The surface this nanobody covers on Doc, the bacterial death on curing toxin, runs along a helix bearing acidic and hydrophobic side chains and extends over neighbouring strands and loops. All structures and binding effects described here are computed rather than measured.

Doc sequence: MKIHWSVIAEDDLDAIYDYIAQDQPKNAERFTDKLVDSVEPLQDNPYMGRPVPEAEDRNDVRELIQQGYRILYLVQAEREQIQILTIFHGSLNLAGFPTKPWEV

Starting nanobody: EVQLVESGGGVVQPGRSLRLSCAASGFTVSVAIMHWVRQAPGKGLEWIGNIYYRYHVFYNPSLKSLVTISRDDSTNTLYLQMNSLRAEDTAIYYCARQDFLSTELAYWGKGTLVTVSS

A model of the two together, with the target as the first chain:
Amino acid sequence: MKIHWSVIAEDDLDAIYDYIAQDQPKNAERFTDKLVDSVEPLQDNPYMGRPVPEAEDRNDVRELIQQGYRILYLVQAEREQIQILTIFHGSLNLAGFPTKPWEV
Amino acid sequence: EVQLVESGGGVVQPGRSLRLSCAASGFTVSVAIMHWVRQAPGKGLEWIGNIYYRYHVFYNPSLKSLVTISRDDSTNTLYLQMNSLRAEDTAIYYCARQDFLSTELAYWGKGTLVTVSS
């Protein structure tokens, strides 16, 4: 399956980079590169991430946990595509989001 | 150097509203996970809520109807609006910046005292 990064997920990477770079500029690139690299195996293993608890009945809404961050993605089997929806720190409460990342 | 300076505390009557400010320097508040936390006399810390980037403001469910967290990126300042204040809201109010890797609140302001008294 092909990996597609949403505009939202790309903006999230930039914000994470900026957050880290304020204290540790050399670590910001390395940290965000690991986040990007962690999704590559999804091309061959779309369901390797766990179901997102907040998405109850959605088996197509999955997540990877990397370096304390949640990488939410949607398996679009009909399109043969994986869409990276968002990336955020695992301490943030997804249930409080006004719009769920998989509902656009 | 990361610094956080709270202001706007003072003595206020029950039922009134108050807005606290947290002036930040040494970093950009809009890309940091920022928190408001309070401590009533003789009690532990109580989390009020957090704000981060474009996403969301999340509140302690017990306080959700009484507080609003906002941010002014042009002044690098965090705000806490409190409404319908009660005596139990008497506390020292802190703003804090979360570590990017952990759940630790790594940087704290000195706090501002709010006293709700008739």

Numbering is sequential along each chain and follows no antibody scheme. Residues belong to the nanobody unless marked as Doc's. Each mutant is built on, and compared with, the working design, meaning the best so far.

## Mutant 1: Val31 and Ile33

With lysine in place of Val31 and histidine in place of Ile33, predicted binding is weaker. In CDR1, Val31 rests against Doc's Asp18, and Ile33 against Doc's Tyr19, His89 and Leu92. Histidine may suit that largely hydrophobic patch poorly, but the mutant cannot be placed reliably and neither swap is isolated.

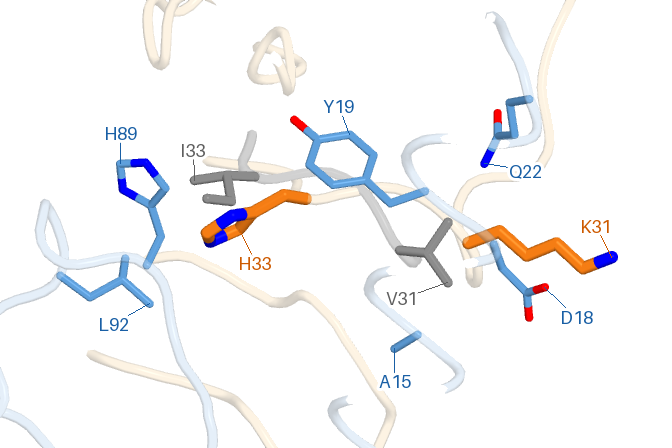
Lysine and histidine (orange) in place of Val31 and Ile33 (gray), with Doc's Asp18, Tyr19 and Leu92 (blue). In every panel, a dashed line is a polar contact in that particular model; the text counts only contacts that most of the models share.

## Mutant 2: Thr28 and Tyr55

Glutamine in place of Thr28, together with histidine in place of Tyr55, ranks worse. Thr28 only grazes Doc's Gln22, whereas Tyr55 in CDR2 hydrogen-bonds to Doc's Thr86 and lies against its Phe97. The new side chains' positions are uncertain, leaving the cause open.

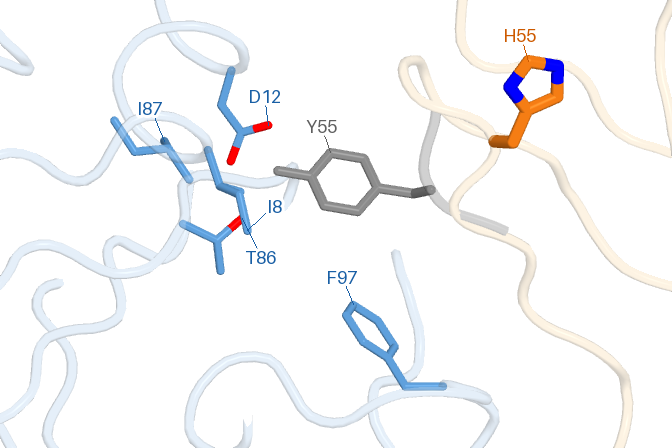
Histidine in place of Tyr55, with Doc's Thr86 and Phe97.

## Mutant 3: Tyr52 and Tyr55

Leucine in place of Tyr52 and glycine in place of Tyr55 are predicted to diminish binding. The original rings cover Doc's Leu92 and Phe97, respectively. Removing both plausibly costs hydrophobic contact, though no dependable structure confirms it.

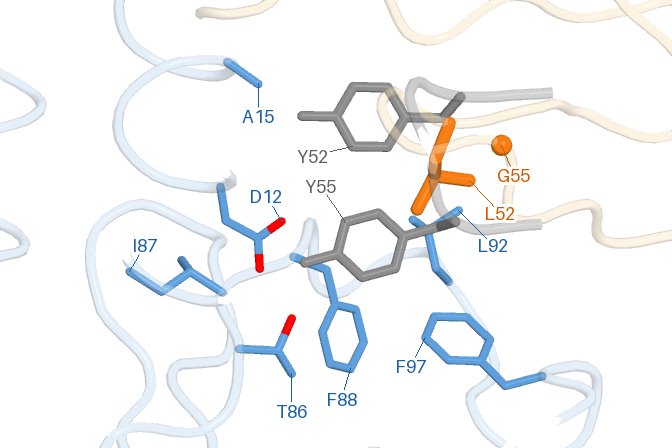
Leucine and glycine in place of Tyr52 and Tyr55, with Doc's Leu92 and Phe97.

## Mutant 4: Ser102

The modelled interface deteriorates with threonine in place of Ser102. This CDR3 serine hydrogen-bonds through its backbone to Doc's His89. Threonine's branching might disturb the loop, but the mutant's binding geometry is unresolved.

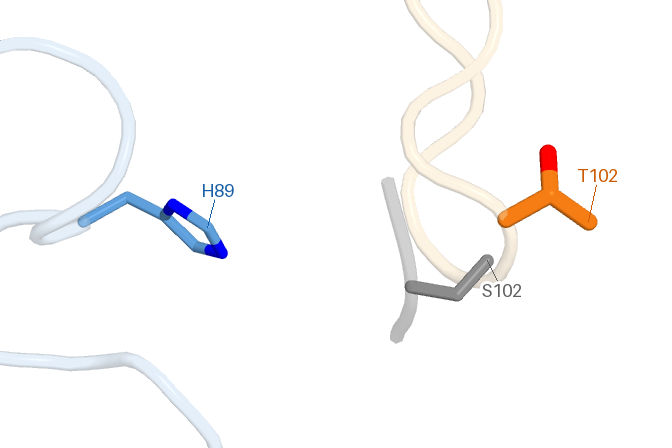
Threonine in place of Ser102, with Doc's His89.

## Mutant 5: Tyr53

Leucine in place of Tyr53 is predicted to boost binding. The CDR2 tyrosine touches Doc's Asp11 and Ala15 and hydrogen-bonds to that aspartate's backbone. Leucine keeps only the alanine contact, and Ser102 loses its bond to Doc's His89. These losses do not explain the gain, although a smaller nonpolar group may fit the helix more comfortably. Leu53 joins the working design.

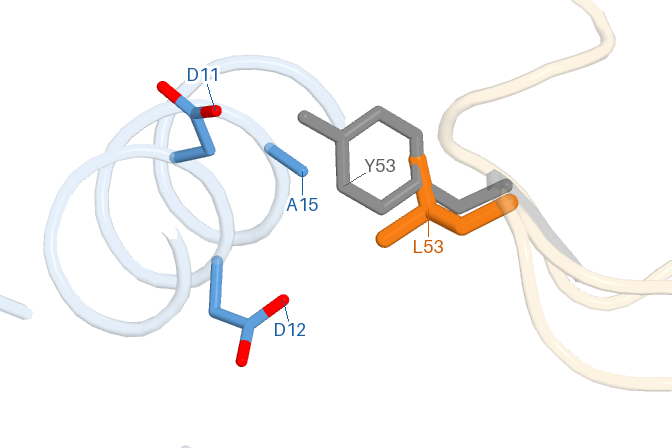
Leucine in place of Tyr53, with Doc's Asp11 and Ala15.

## Mutant 6: His56 and Ser102

Tyrosine in place of His56 and asparagine in place of Ser102 leave predicted binding about the same. The ring at 56 trades Doc's Pro98 for its Phe97, and position 102 still just brushes Doc's His89. The exchange looks even, and neither swap is kept.

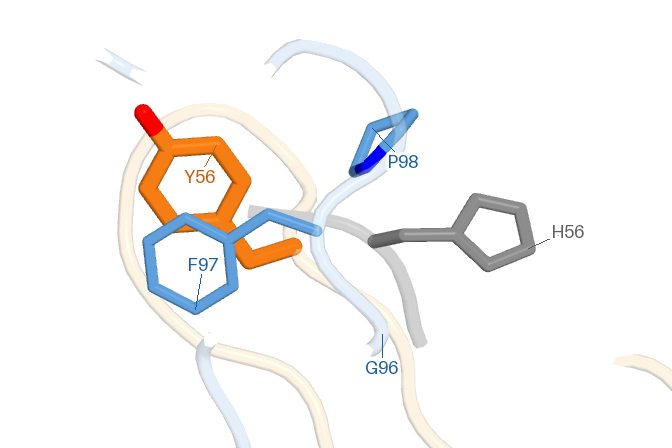
Tyrosine in place of His56, with Doc's Phe97 and Pro98.

## Mutant 7: Val31 and His56

With tyrosine in place of Val31 and leucine in place of His56, the modelled interaction gets weaker. Val31 now nestles among Doc's Ala15, Asp18 and Tyr19, while His56 meets Doc's Pro98. Tyrosine could crowd the helix, a guess in the absence of a trustworthy complex.

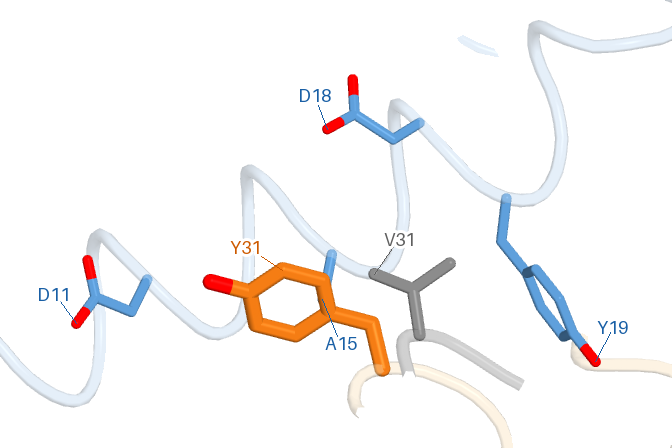
Tyrosine in place of Val31, with Doc's Ala15, Asp18 and Tyr19.

## Mutant 8: Arg54 and Tyr107

A mutant with asparagine in place of Arg54 and methionine in place of Tyr107 ranks worse. Arg54's salt bridge to Doc's Asp12 disappears, as does Tyr107's hydrogen bond to Doc's Asp23, and neither replacement finds a lasting partner. His56 gains contacts with Doc's Leu92, Asn93 and Gly96, apparently too little to offset the losses at the carboxylates.

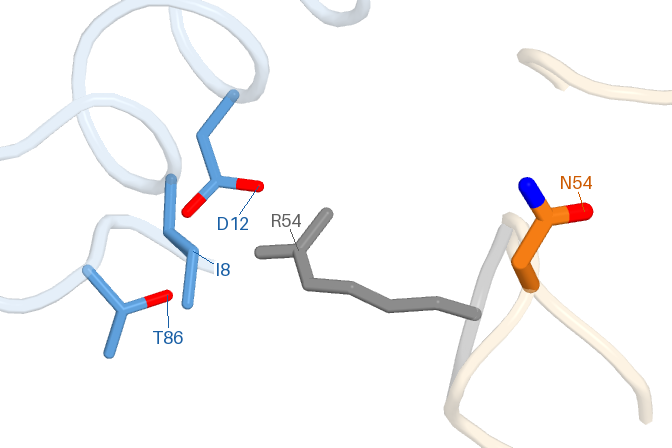
Asparagine in place of Arg54, with Doc's Ile8 and Asp12.

## Mutant 9: Ser102

Threonine in place of Ser102, now alongside Leu53, makes predicted binding far weaker. Serine hardly reaches Doc's His89 in this background, so direct contacts do not account for the drop. Loop distortion remains a possibility, with no reliable model to check it.

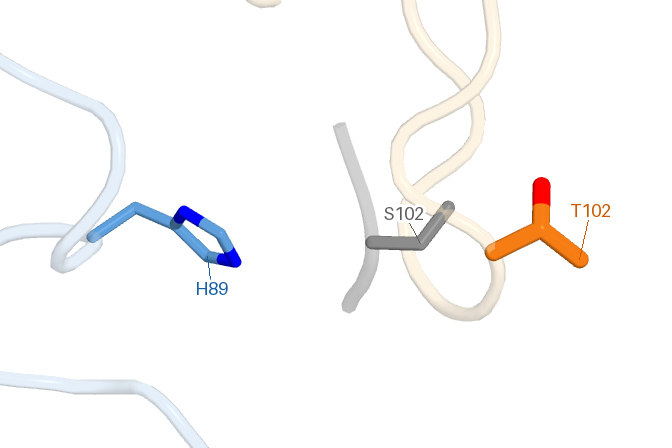
Threonine in place of Ser102, beside Doc's His89.

## Mutant 10: Phe58

The ranking is essentially unchanged with tyrosine in place of Phe58. The CDR2 phenylalanine lies across Doc's Asn93, Gly96 and Phe97. Tyrosine touches only the asparagine but hydrogen-bonds to it, perhaps balancing the lost packing. The working design keeps phenylalanine.

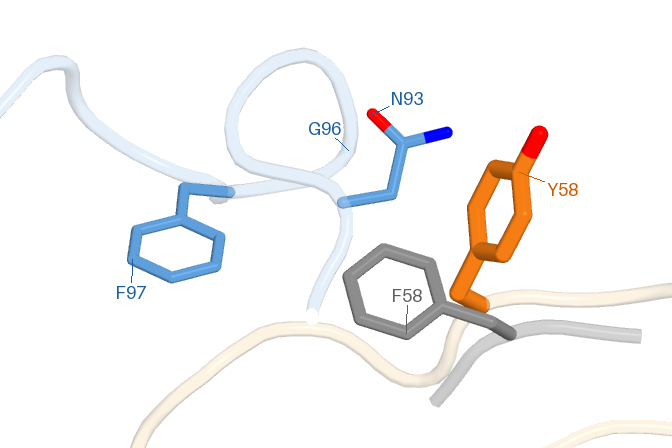
Tyrosine in place of Phe58, with Doc's Asn93, Gly96 and Phe97.

## Mutant 11: Phe58 and Gln98

Glutamine in place of Phe58 and glutamate in place of Gln98 are predicted to diminish binding sharply. Besides removing the ring at 58, this alters a CDR3 residue that hydrogen-bonds to Doc's Ser91 and, through its backbone, to Doc's Tyr19. Negative charge may be costly near the acidic helix, but the swaps are confounded and the structure uncertain.

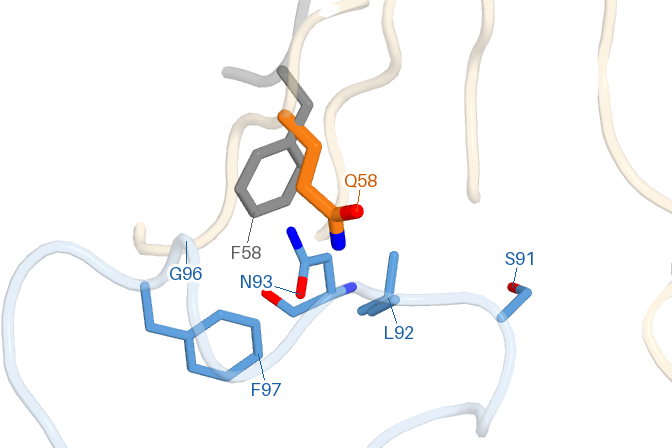
Glutamine in place of Phe58, with Doc's Asn93, Gly96 and Phe97.

## Mutant 12: Phe100

Isoleucine in place of Phe100 ranks far worse. This CDR3 ring sits against Doc's Tyr19, Ile20 and Phe31, while its backbone bonds to Doc's Tyr69. No convincing complex emerges, but a shorter, branched side chain probably cannot fill the same hydrophobic space.

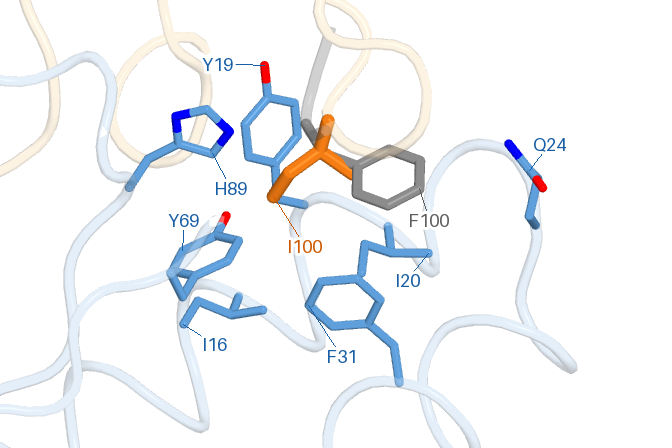
Isoleucine in place of Phe100, with Doc's Tyr19, Ile20, Phe31 and Tyr69.

## Mutant 13: Val31 and Phe58

With isoleucine in place of Val31 and leucine in place of Phe58, the modelled interface deteriorates severely. Both positions stay hydrophobic, so shape may matter, either against Doc's helix near its Ala15 or against its loop at Asn93. The prediction is too uncertain to say which.

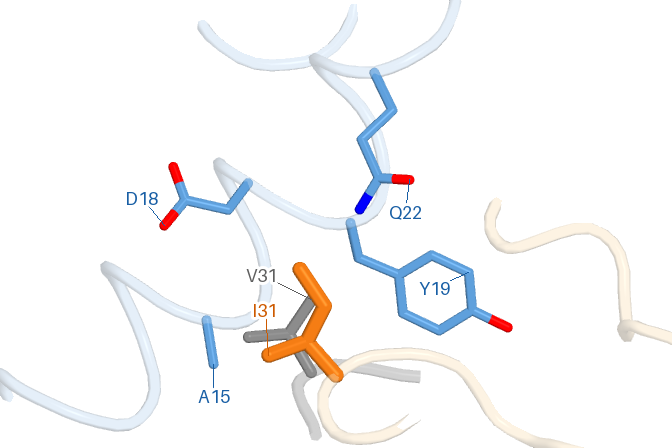
Isoleucine in place of Val31, with Doc's Ala15, Asp18 and Tyr19.

## Mutant 14: Leu53 and Ser102

Predicted binding is weaker with methionine in place of Leu53 and asparagine in place of Ser102. Position 53 still meets Doc's Ala15, and 102 still skims Doc's His89. Phe100 and Tyr107 even gain packing against Doc's Gln24 and Asp23, respectively, so the contacts leave the decline unexplained.

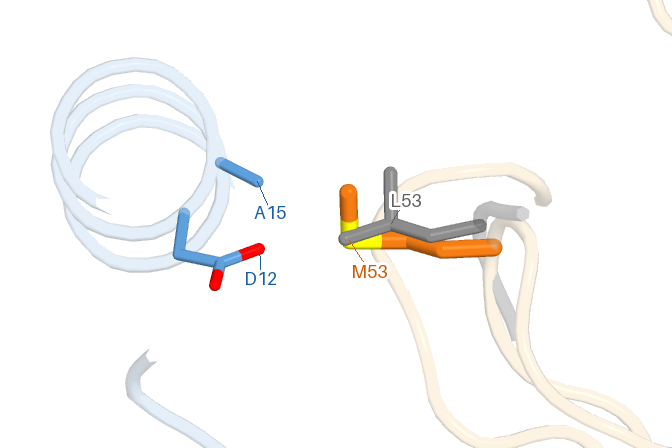
Methionine in place of Leu53, with Doc's Asp12 and Ala15.

## Mutant 15: Gly26 and Tyr55

Methionine in place of Gly26 and isoleucine in place of Tyr55 make the modelled interaction much weaker. Gly26 sits at the rim near Doc's Gln22. Tyr55 here hydrogen-bonds to Doc's Asp12 and Thr86 and touches its Phe88 and Phe97. With the mutant's placement unclear, either those contacts or glycine's backbone freedom could be the important loss.

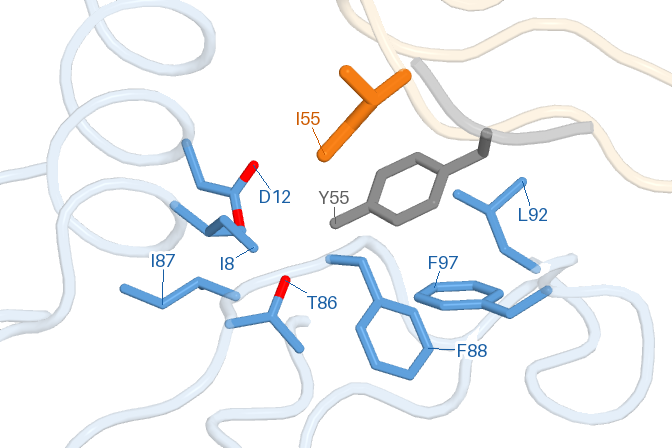
Isoleucine in place of Tyr55, with Doc's Asp12, Thr86, Phe88 and Phe97.

## Mutant 16: Gly26 and Arg54

Leucine in place of Gly26, paired with leucine in place of Arg54, ranks far worse. Leucine cannot reproduce the salt bridge to Doc's Asp12, and replacing glycine may strain CDR1. No credible structure separates these explanations.

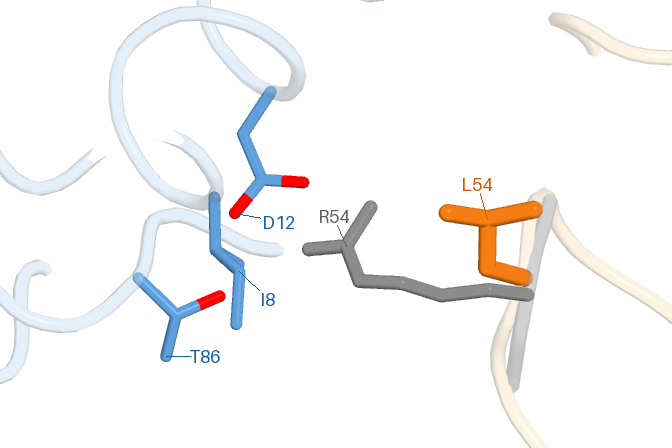
Leucine in place of Arg54, with Doc's Ile8 and Asp12.

## Mutant 17: Tyr55 and Leu101

With asparagine in place of Tyr55 and phenylalanine in place of Leu101, the modelled interface improves. Leu101 touches Doc's Phe31 and bonds through its backbone to Doc's His89. Phe101 lacks that bond but spreads across Doc's Ile20, Phe31, Gln67 and Tyr69, while Asn55 makes no consistent contact. Phe100 exchanges Doc's Phe31 for its Asp23, and Ile33 loses packing against Doc's Tyr19. The broader aromatic contact may outweigh the loss of Tyr55, though neither swap is tested alone. Both are carried forward.

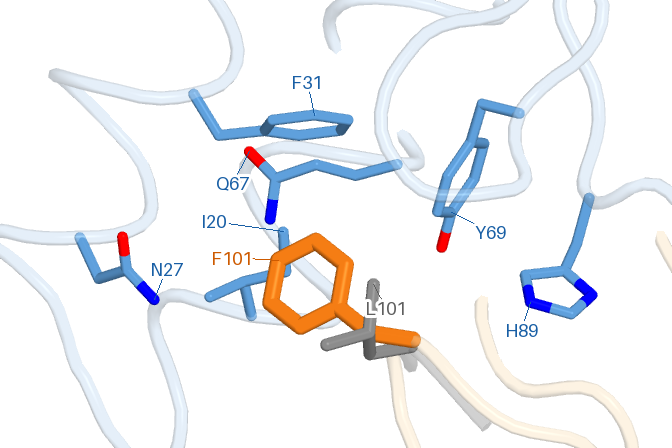
Phenylalanine in place of Leu101, with Doc's Ile20, Phe31, Gln67 and Tyr69.

## Mutant 18: Phe58 and Thr103

Glutamine in place of Phe58 and alanine in place of Thr103 make predicted binding stronger. Phe58 by now touches only Doc's Asn93, whereas glutamine also bonds to that residue's backbone and reaches Doc's Leu92. Position 103 stays marginal, near Doc's Ser91. Phe100 picks up Doc's Gln24, and Phe101 trades contact with Doc's Tyr69 for a backbone bond to its His89. Both swaps are kept, with credit unresolved. The contrast with mutant 11 suggests that Glu98 or the earlier background caused that drop.

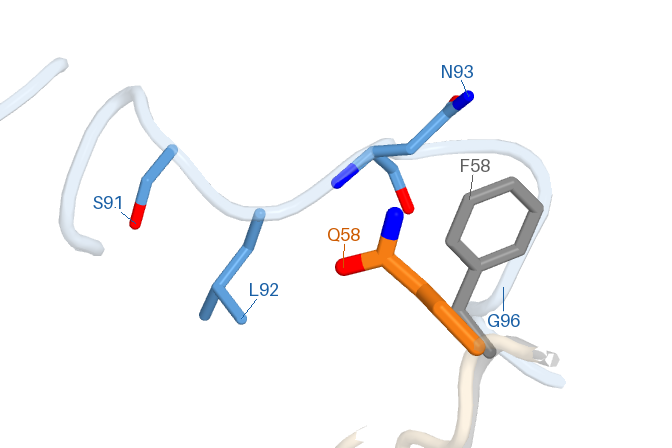
Glutamine in place of Phe58, with Doc's Leu92 and Asn93.

## What the predictions favor

Mutant 18 is the best design overall and ranks far better than the start, carrying Leu53, Asn55, Gln58, Phe101 and Ala103.

Final nanobody: EVQLVESGGGVVQPGRSLRLSCAASGFTVSVAIMHWVRQAPGKGLEWIGNIYLRNHVQYNPSLKSLVTISRDDSTNTLYLQMNSLRAEDTAIYYCARQDFFSAELAYWGKGTLVTVSS

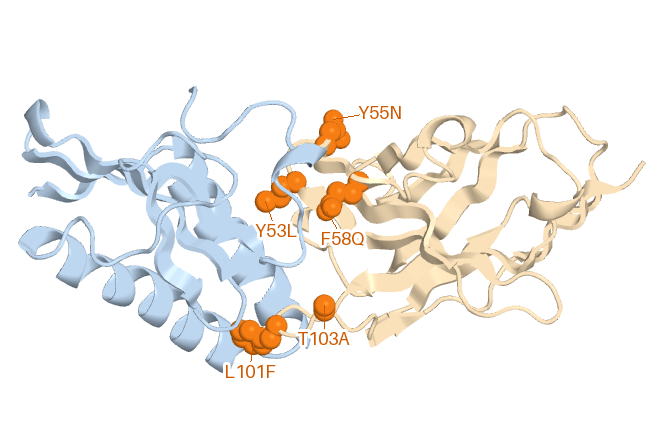
The final complex, with Doc pale blue, the nanobody pale orange and side chains that differ from the start as orange spheres.

The predictions favor aromatic rings at 100 and 101 over Doc's Tyr19, Ile20 and Phe31, supported by compact hydrophobic residues at 31, 33 and 53 along the helix. They also favor polar partners for its acidic groups: Arg54 for Doc's Asp12, and Arg97 and Tyr107 for Doc's Asp23. Neutral hydrogen-bonding side chains at 98 and 58 suit Doc's Ser91 and Asn93, while the ring at 55 is dispensable, at least alongside Phe101.

The clearest swaps to avoid are isoleucine at 100 and threonine at 102, each predicted to diminish binding on its own. Enlarging Val31, replacing Gly26 or Arg54, and putting a negative charge at 98 also look unfavorable, though that evidence comes only from paired swaps.